# A nanobody interface with the copper chaperone CopZ

## The starting pose

The starting design is a nanobody that rests its CDR2 and CDR3 loops on an acidic face of CopZ, a copper chaperone from Flavobacteriaceae. All structures and outcomes described here are computed predictions, untested by experiment.

Target sequence: MKHRYQINGISCGGCVTRVKKTLEEHPNIENVEIFLQPVGATIVKMNKKLTVEELQGQLNELDGYTIAEIN

Starting nanobody: QVQLQESGGGLVQAGGSLRLSCAASGRNAFLGVMGWFRQAPGKEREFVTAIDSYIGRTNYADSVKGRFTISRDNAKNTAYLQMNSLKPEDTAVYYCAGRYGARKGDLTNLSYWGQGTQVTVSS

Co-folded model of the target and the binder:
């Protein structure tokens, strides 16, 4: 099921690629789409729902990125 | 940043057993992967084992398979290394290591390191 998030710290296409790859390395994440308009809008498809804290844990592998739920 | 502290090292006779612990602490202490490397004098640091915090997947170096077991207590942010059937060639400084992000692939790319604990196996 897809869930929506905001990722802060995104500034360019290179950041999108790196953040997408890092998140998709998680065993429970199938696909991540990160948009630049609006910047940092993100859709995560998960086979098991992760908490926002677990998603932030994945992003902590890269300095400077935070994630929050959008509703 | 996360801080890693090893404990449980020491002197043990060949064939014996030893259990190492690694506690993660600090503001962001939950690690997606925790593991162990070791370094004997004059040798390069080598991978021993690691465990994924989400699905429990493990990797072991061939030299320790069947003798060493890694486990983790996520509530305590602590990993354990049970070392059985120890050999003199297991003598090394053992380093706890970790990374924040889980991975689908190999678990050897770890970013944070403890100070190390000496394990000495005598014949």
């Amino acid at each position: 099921m897809k869930h929506r998030y905001q990722i802060n710290g995104i500034s360019c296409g290179g950041c999108v690629t790196r953040v997408k790859k890092t998140l998709e390395e998680h065993p429970n994440i199938e696909n991540v789409e990160i948009f630049l308009q609006p910047v940092g809008a993100t859709i995560v498809k998960m086979n098991k729902k992760l908490t926002v804290e677990e998603l932030q844990g994945q992003l902590n592998e890269l300095d400077g990125y935070t994630i929050a739920e959008i509703n | 940043q996360v801080q890693l502290q090893e404990s449980g090292g020491g002197l043990v006779q060949a064939g014996g057993s030893l259990r190492l612990s690694c506690a993660a602490s600090g503001r962001n202490a939950f690690l997606g992967v925790m593991g162990w490397f070791r370094q004997a004098p004059g040798k390069e640091r080598e991978f021993v084992t690691a465990i994924d915090s989400y699905i429990g997947r493990t990797n072991y170096a061939d030299s320790v398979k069947g003798r060493f077991t890694i486990s983790r207590d996520n509530a305590k942010n602590t990993a354990y290394l049970q070392m059985n059937s120890l050999k003199p060639e297991d003598t090394a400084v053992y380093y706890c290591a970790g990374r924040y992000g889980a991975r689908k692939g190999d678990l050897t790319n770890l970013s944070y390191w403890g100070q190390g604990t000496q394990v000495t196996v005598s014949s």

Numbering is sequential along each chain and follows no antibody scheme. In CDR3, Arg99 and Arg103 form salt bridges with target Glu61 and Glu25, respectively. Between them, Tyr100 lies against target Asn60 and Glu61, while the backbone of Tyr100, Gly101 and Ala102 hydrogen-bonds to Glu61 or Gln58. Binder Lys104 bonds to the target backbone at Glu24, Glu25 and Ile29. From CDR2, Tyr54 rests on target His26 and Glu54, and Ile55 on target Pro27.

## CDR3 and its CDR2 neighbours

The first candidate changes binder Arg99 to Ser and Tyr100 to Thr, and ranks worse than the starting design. Both original residues contact target Glu61, and the shorter replacements probably sacrifice charge pairing and packing together. The variant has no reliable pose, so its new contacts are unknown.

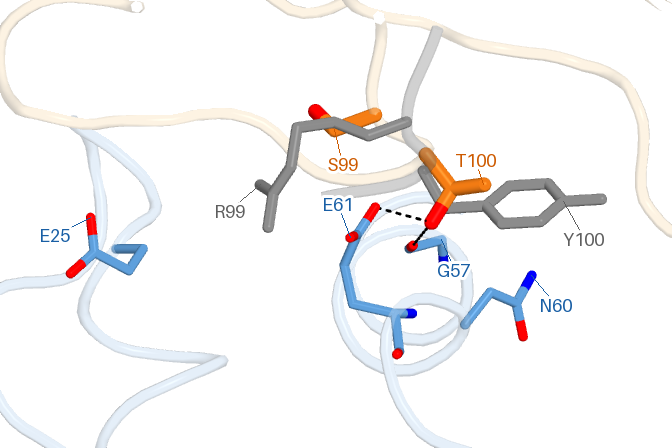
Arg99 to Ser and Tyr100 to Thr near target Asn60 and Glu61, with old side chains in gray, new ones in orange and target residues in blue. The close-ups each come from a single predicted structure, whose polar contacts are dashed; the text follows the consensus of the predictions, so the two can differ.

Changing Arg103 to Glu and Ser111 to Asn is expected to reduce affinity. Ser111 only grazes target Glu61, whereas Arg103 pairs with target Glu25. An acid in place of that arginine could turn attraction into repulsion, although no dependable structure confirms it.

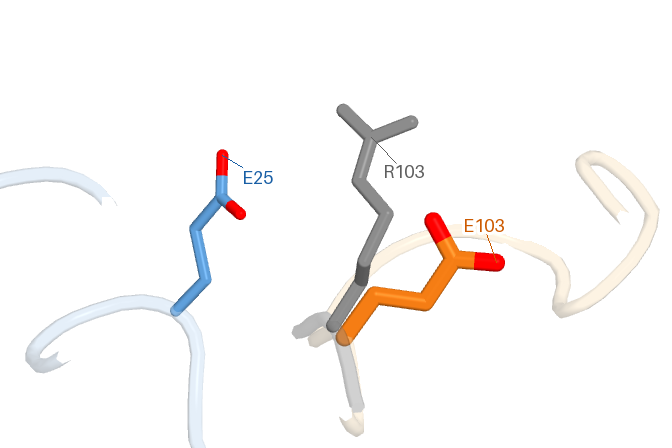
Arg103 to Glu beside target Glu25.

A candidate combining Ile55 to Trp, Tyr100 to Arg and Ala102 to Leu also ranks worse. Ile55 and Ala102 both touch target Pro27, where larger side chains may not fit, and arginine may not reproduce the tyrosine's packing on target Asn60 and Glu61. The new placement is uncertain.

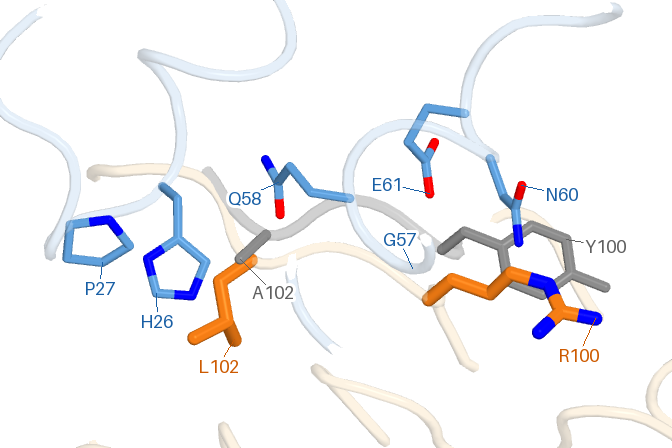
Ala102 to Leu and Tyr100 to Arg near target Pro27, Gln58, Asn60 and Glu61.

With Tyr54 to Glu and Ala102 to Leu, predicted affinity falls. The first substitution puts an acid where a ring lay against target Glu54, and the second might disturb the backbone bond to target Gln58. Without a trustworthy pose, both remain conjectures.

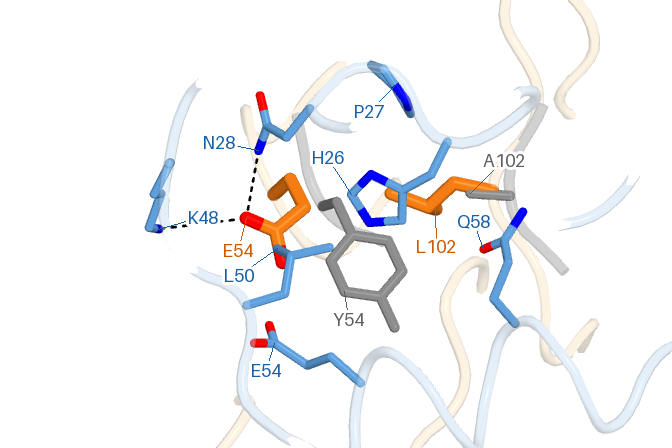
Tyr54 to Glu and Ala102 to Leu near target His26, Pro27, Glu54 and Gln58.

The single substitution Gly101 to Pro ranks worse. Glycine bonds through its backbone to target Glu61. Proline has no amide hydrogen and restricts backbone geometry, either of which could explain why the variant finds no settled pose.

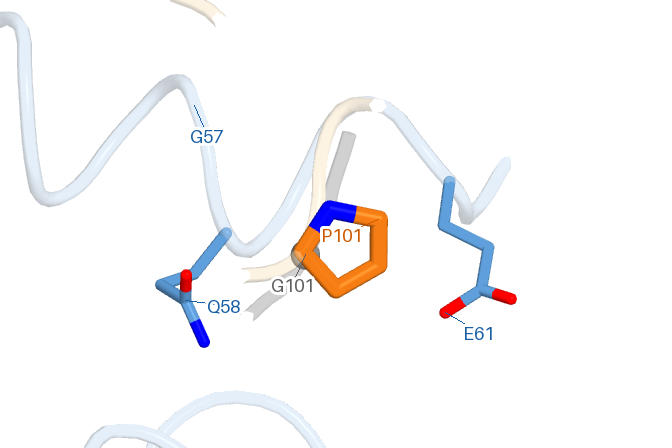
Gly101 to Pro beside target Gly57, Gln58 and Glu61.

Together, Asp52 to Glu, Arg99 to Phe and Tyr100 to Trp are expected to reduce affinity. Asp52 scarcely reaches target Pro27, but the other two residues engage target Glu61. Phenylalanine cannot keep the salt bridge, and tryptophan may pack differently from tyrosine. The complex is poorly defined, and the starting design remains the current lead.

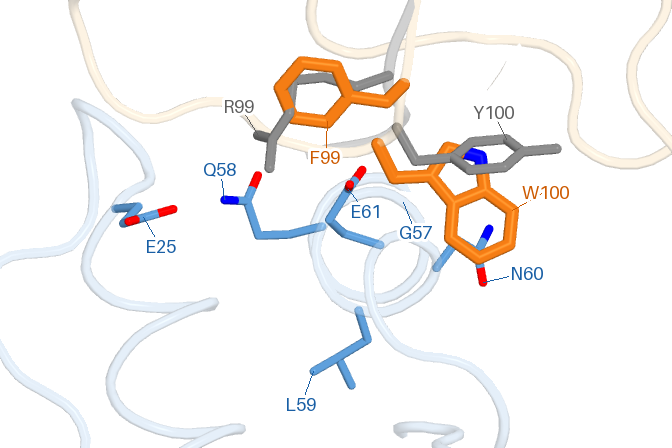
Arg99 to Phe and Tyr100 to Trp, laid onto the earlier design's pose, near target Asn60 and Glu61.

## Around the helix carrying target Glu54

Changing Gly32 to Asn in CDR1 gives a candidate that ranks better and becomes the current lead. Glycine makes no steady contact, whereas asparagine lies against target Glu54 and hydrogen-bonds to its backbone and to target Gln58. A small amide that both donates and accepts hydrogen bonds appears well suited to this polar helix.

The interface also adjusts elsewhere. Binder Asn28 now meets target Asn60, and Phe30 settles on target Glu53 and Glu54. In exchange, Ile55 leaves target Pro27, and Arg99 loses its packing and salt bridge with target Glu61.

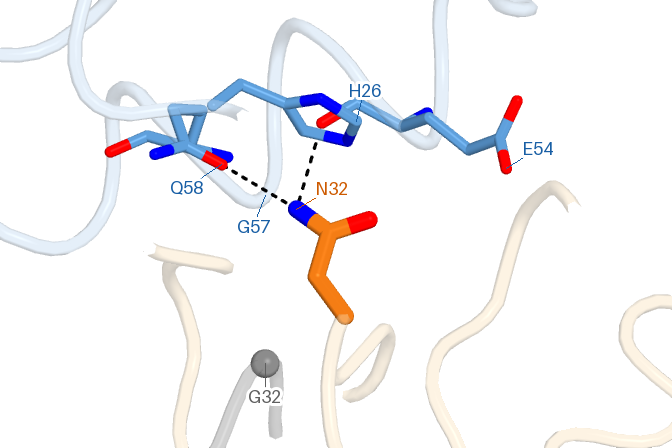
Gly32 to Asn among target His26, Glu54, Gly57 and Gln58.

On this background, binder Asn28 to Ser with Gly56 to Asp ranks far worse. Serine may give up the contact with target Asn60, while Gly56 has no steady contact to lose. No credible pose emerges, and the known contacts do not explain so large a drop.

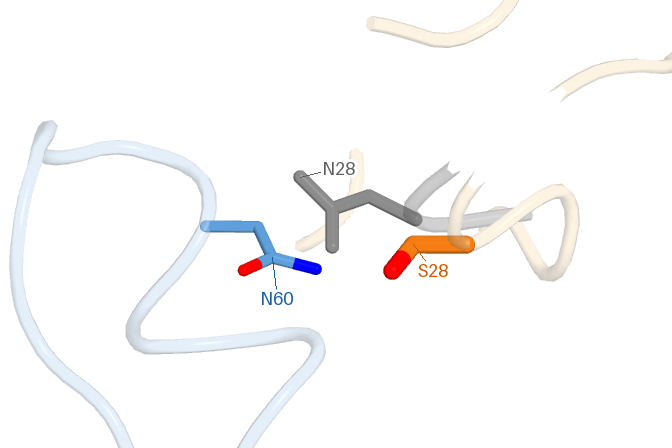
Binder Asn28 to Ser beside target Asn60.

A large loss of affinity is predicted for binder Asn28 to Gly, Tyr54 to Phe and Ile55 to Asp. In the current lead, Tyr54 lies against target His26, Asn28 and Leu50, with a backbone bond to target Glu54. The candidate removes its hydroxyl, deletes the side chain touching target Asn60 and adds negative charge near an acidic surface. Any of these could contribute, and the pose is unresolved.

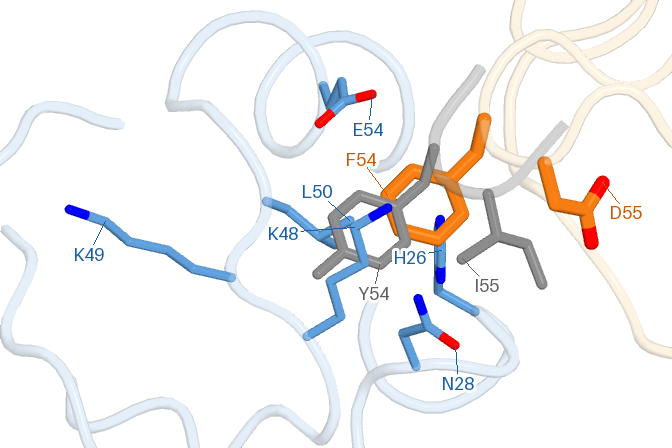
Tyr54 to Phe and Ile55 to Asp near target His26, Asn28, Leu50 and Glu54.

The combination of Tyr54 to Leu, Tyr100 to Asn and Ala102 to Glu likewise ranks far worse. Two packing rings disappear, and a carboxylate replaces the methyl group resting on target His26. Lost surface contact and charge repulsion are plausible causes, though the variant cannot be placed with confidence.

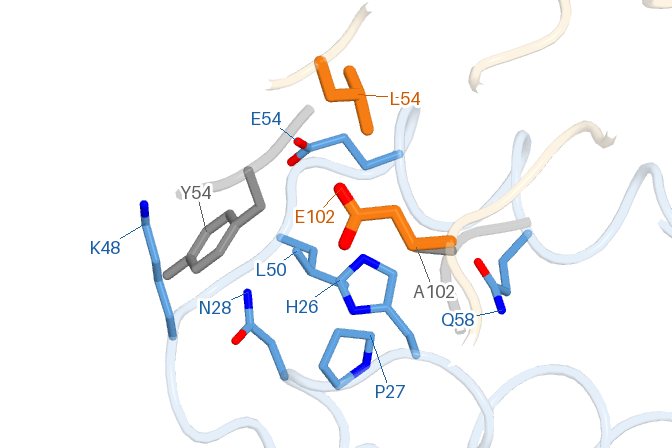
Ala102 to Glu and Tyr54 to Leu near target His26, Leu50, Glu54 and Gln58.

## The target loops at Pro27 and Leu50

Lys104 to Arg alone leaves the ranking essentially unchanged. Lysine touches target Pro27 and shares a backbone-to-backbone hydrogen bond with target Glu25. Arginine keeps the Pro27 contact but bonds instead to the backbone of Glu24 and His26, apparently an even trade. The current lead keeps its lysine.

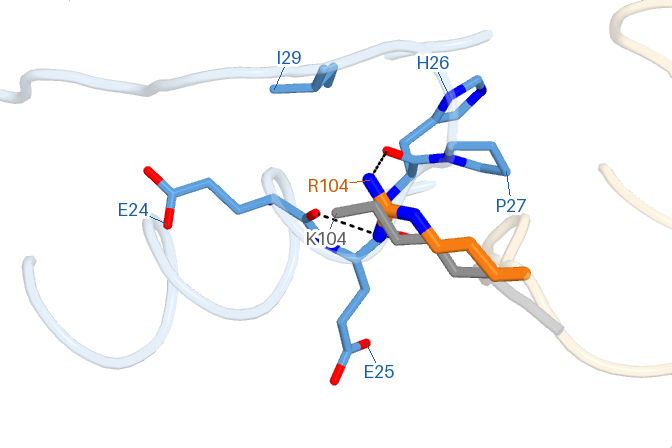
Lys104 to Arg beside target Glu24, Glu25, His26, Pro27 and Ile29.

Pairing Tyr54 to Gln with Lys104 to Arg is expected to enhance affinity, and both substitutions enter the current lead. Gln54 gives up the ring's contacts with target His26 and Asn28, stays against Leu50 and hydrogen-bonds to Glu54, which tyrosine bonded through its backbone. Arg104 bonds to the target backbone at Glu24, Glu25, His26 and Ile29, and Arg99 regains its salt bridge with target Glu61. Since Arg104 alone is neutral, the gain points to glutamine, perhaps through its polar side chain, although it may need the arginine alongside.

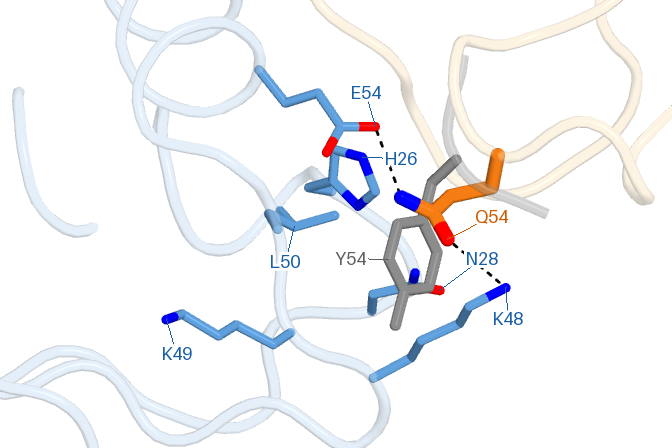
Binder Tyr54 to Gln near target His26, Asn28, Leu50 and Glu54.

## Contacts with target Gln58 and Glu61

A candidate carrying binder Asn28 to Gln, Asn32 to Arg and Gly101 to Tyr ranks far worse. All three enlarge residues that touch the target helix. Arginine is probably too long to reproduce the bonds of Asn32 to target Glu54 and Gln58, and tyrosine may push the backbone away from target Glu61. No reliable pose is available to check either idea.

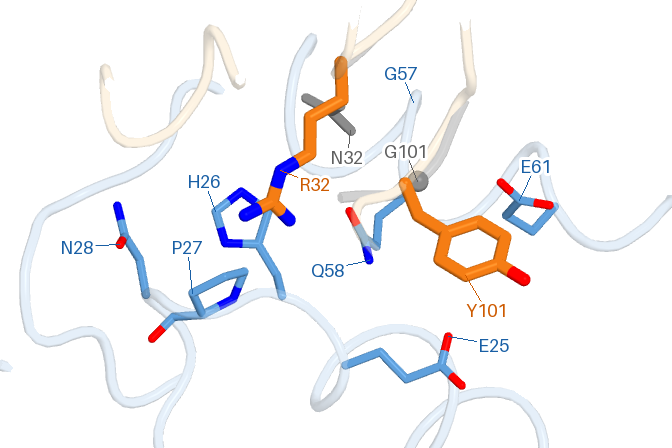
Gly101 to Tyr and Asn32 to Arg, laid onto the earlier design's pose, near target His26, Gln58 and Glu61.

Phe30 to Leu with Asn32 to Ile is expected to reduce affinity sharply. Leucine lacks the flat ring that covers target Glu53 and Glu54, and the isoleucine side chain cannot hydrogen-bond as Asn32 does. The new arrangement is uncertain, and the two effects cannot be separated.

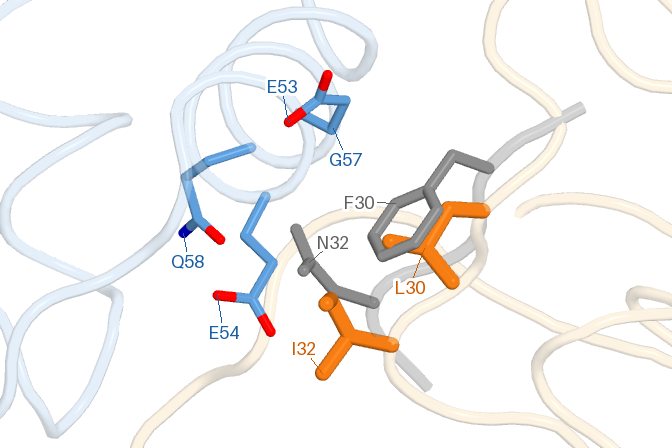
Phe30 to Leu and Asn32 to Ile against target Glu53, Glu54 and Gln58.

Changing Arg57 to Gln, Arg99 to Trp and Arg103 to Tyr also ranks far worse, with no well-defined complex. In the current lead, Arg99 pairs with target Glu61, while the other two arginines only brush the target around Pro27. Beyond that salt bridge, removing three positive charges probably weakens the general attraction to this acidic face.

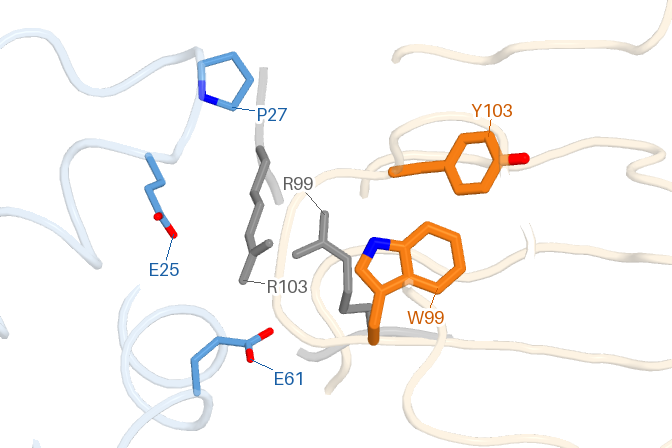
Arg103 to Tyr and Arg99 to Trp, laid onto the earlier design's pose, near target Glu25, Pro27 and Glu61.

## The CDR2 edge and the other loops

Binder Asn28 to Ser, Gly56 to Asp and Ser111 to Asn together rank better, and all three are carried forward. Asp56 forms a salt bridge with target Lys48, where glycine had no steady contact. Ser28 only skims target Asn60, Asn111 makes no lasting contact, and Arg104 loses its backbone-to-backbone bond with target Glu25.

The new salt bridge is a tempting explanation, but the same substitutions at 28 and 56 rank far worse in the earlier candidate lacking Gln54, Arg104 and Asn111. Their value seems to depend on one or more of those residues, in a way the contacts do not resolve.

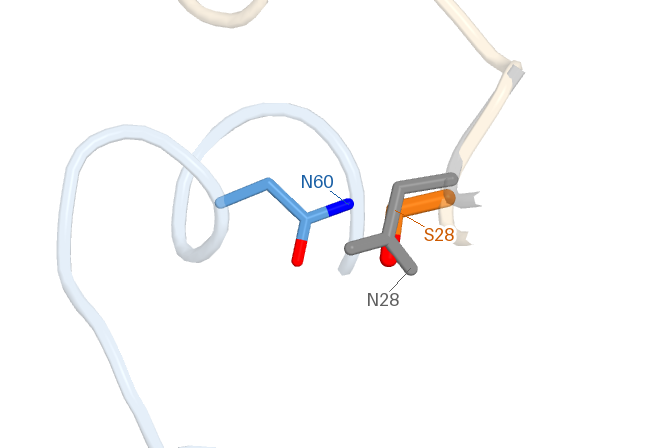
Binder Asn28 to Ser next to target Asn60.

Predicted affinity drops steeply with binder Ser28 to Asn, Ser53 to Trp and Gln54 to Phe. In the current lead, Ser53 hydrogen-bonds to target Glu54, and Gln54 to target Asn28 and the backbone of Lys49. Bulky aromatic groups would plausibly disrupt this polar network, although the pose is indeterminate and the reversion at binder position 28 may also matter.

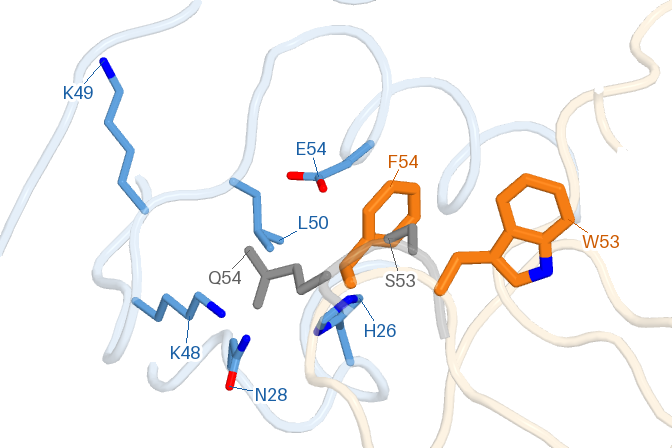
Gln54 to Phe and Ser53 to Trp near target Asn28, Lys48, Lys49, Leu50 and Glu54.

Ser53 to Arg with Gly101 to Phe ranks far worse as well. Arginine complements the charge of target Glu54, but may not fit where serine sits, and phenylalanine may obstruct the backbone's approach to target Glu61. With no convincing pose, crowding remains an inference.

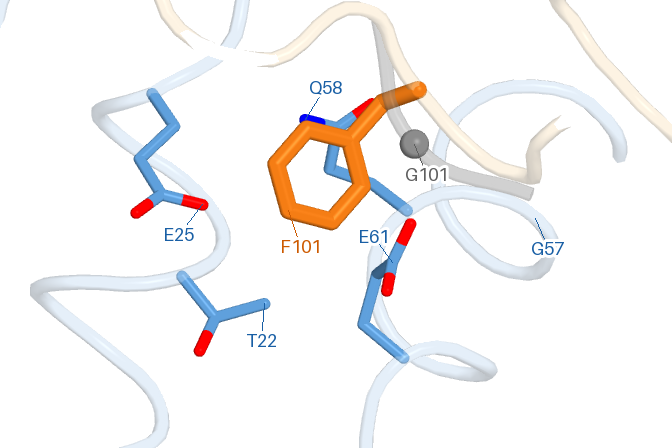
Gly101 to Phe, laid onto the earlier design's pose, near target Glu25, Gln58 and Glu61.

## The interface as a whole

The best design carries Asn28 to Ser, Gly32 to Asn, Tyr54 to Gln, Gly56 to Asp, Lys104 to Arg and Ser111 to Asn. It ranks far better than the starting nanobody, and its interface is predicted with confidence.

Its sequence is: QVQLQESGGGLVQAGGSLRLSCAASGRSAFLNVMGWFRQAPGKEREFVTAIDSQIDRTNYADSVKGRFTISRDNAKNTAYLQMNSLKPEDTAVYYCAGRYGARRGDLTNLNYWGQGTQVTVSS

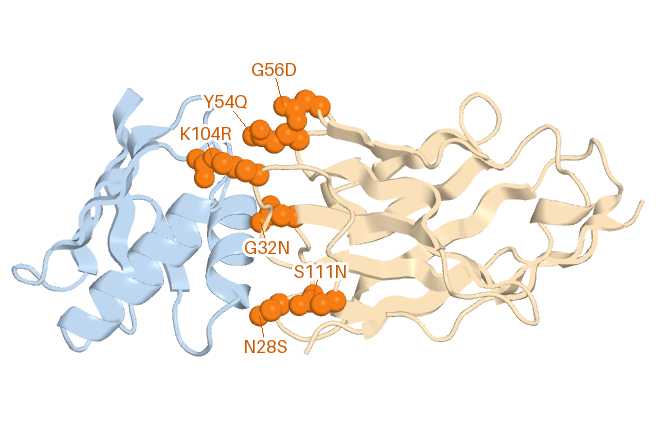
The whole final complex, with the target in pale blue, the binder in pale orange and side chains that differ from the start as orange spheres.

The predictions favor a binder that meets this acidic face with positive charge and compact hydrogen-bonding groups. In CDR3, Arg99 pairs with target Glu61, Arg103 with target Glu25 and Glu61, and a basic residue at 104 bonds to the target backbone around Pro27. Between them, Tyr100 supplies packing, while the small Gly101 and Ala102 bring their backbone to target Glu61 and Gln58.

Around target Glu54, the favored binder residues are an aromatic Phe30, a small polar Ser53 and amides at 32 and 54, with Asn32 the only substitution that improves the ranking on its own. Asp56 can pair with target Lys48, though its benefit appears to depend on the surrounding sequence.

The predictions disfavor proline at binder position 101. On the less direct evidence of combined substitutions, they also disfavor removing the CDR3 arginines, replacing Tyr100, placing acids opposite the target's glutamates and adding bulk at binder positions 53, 101 or 102.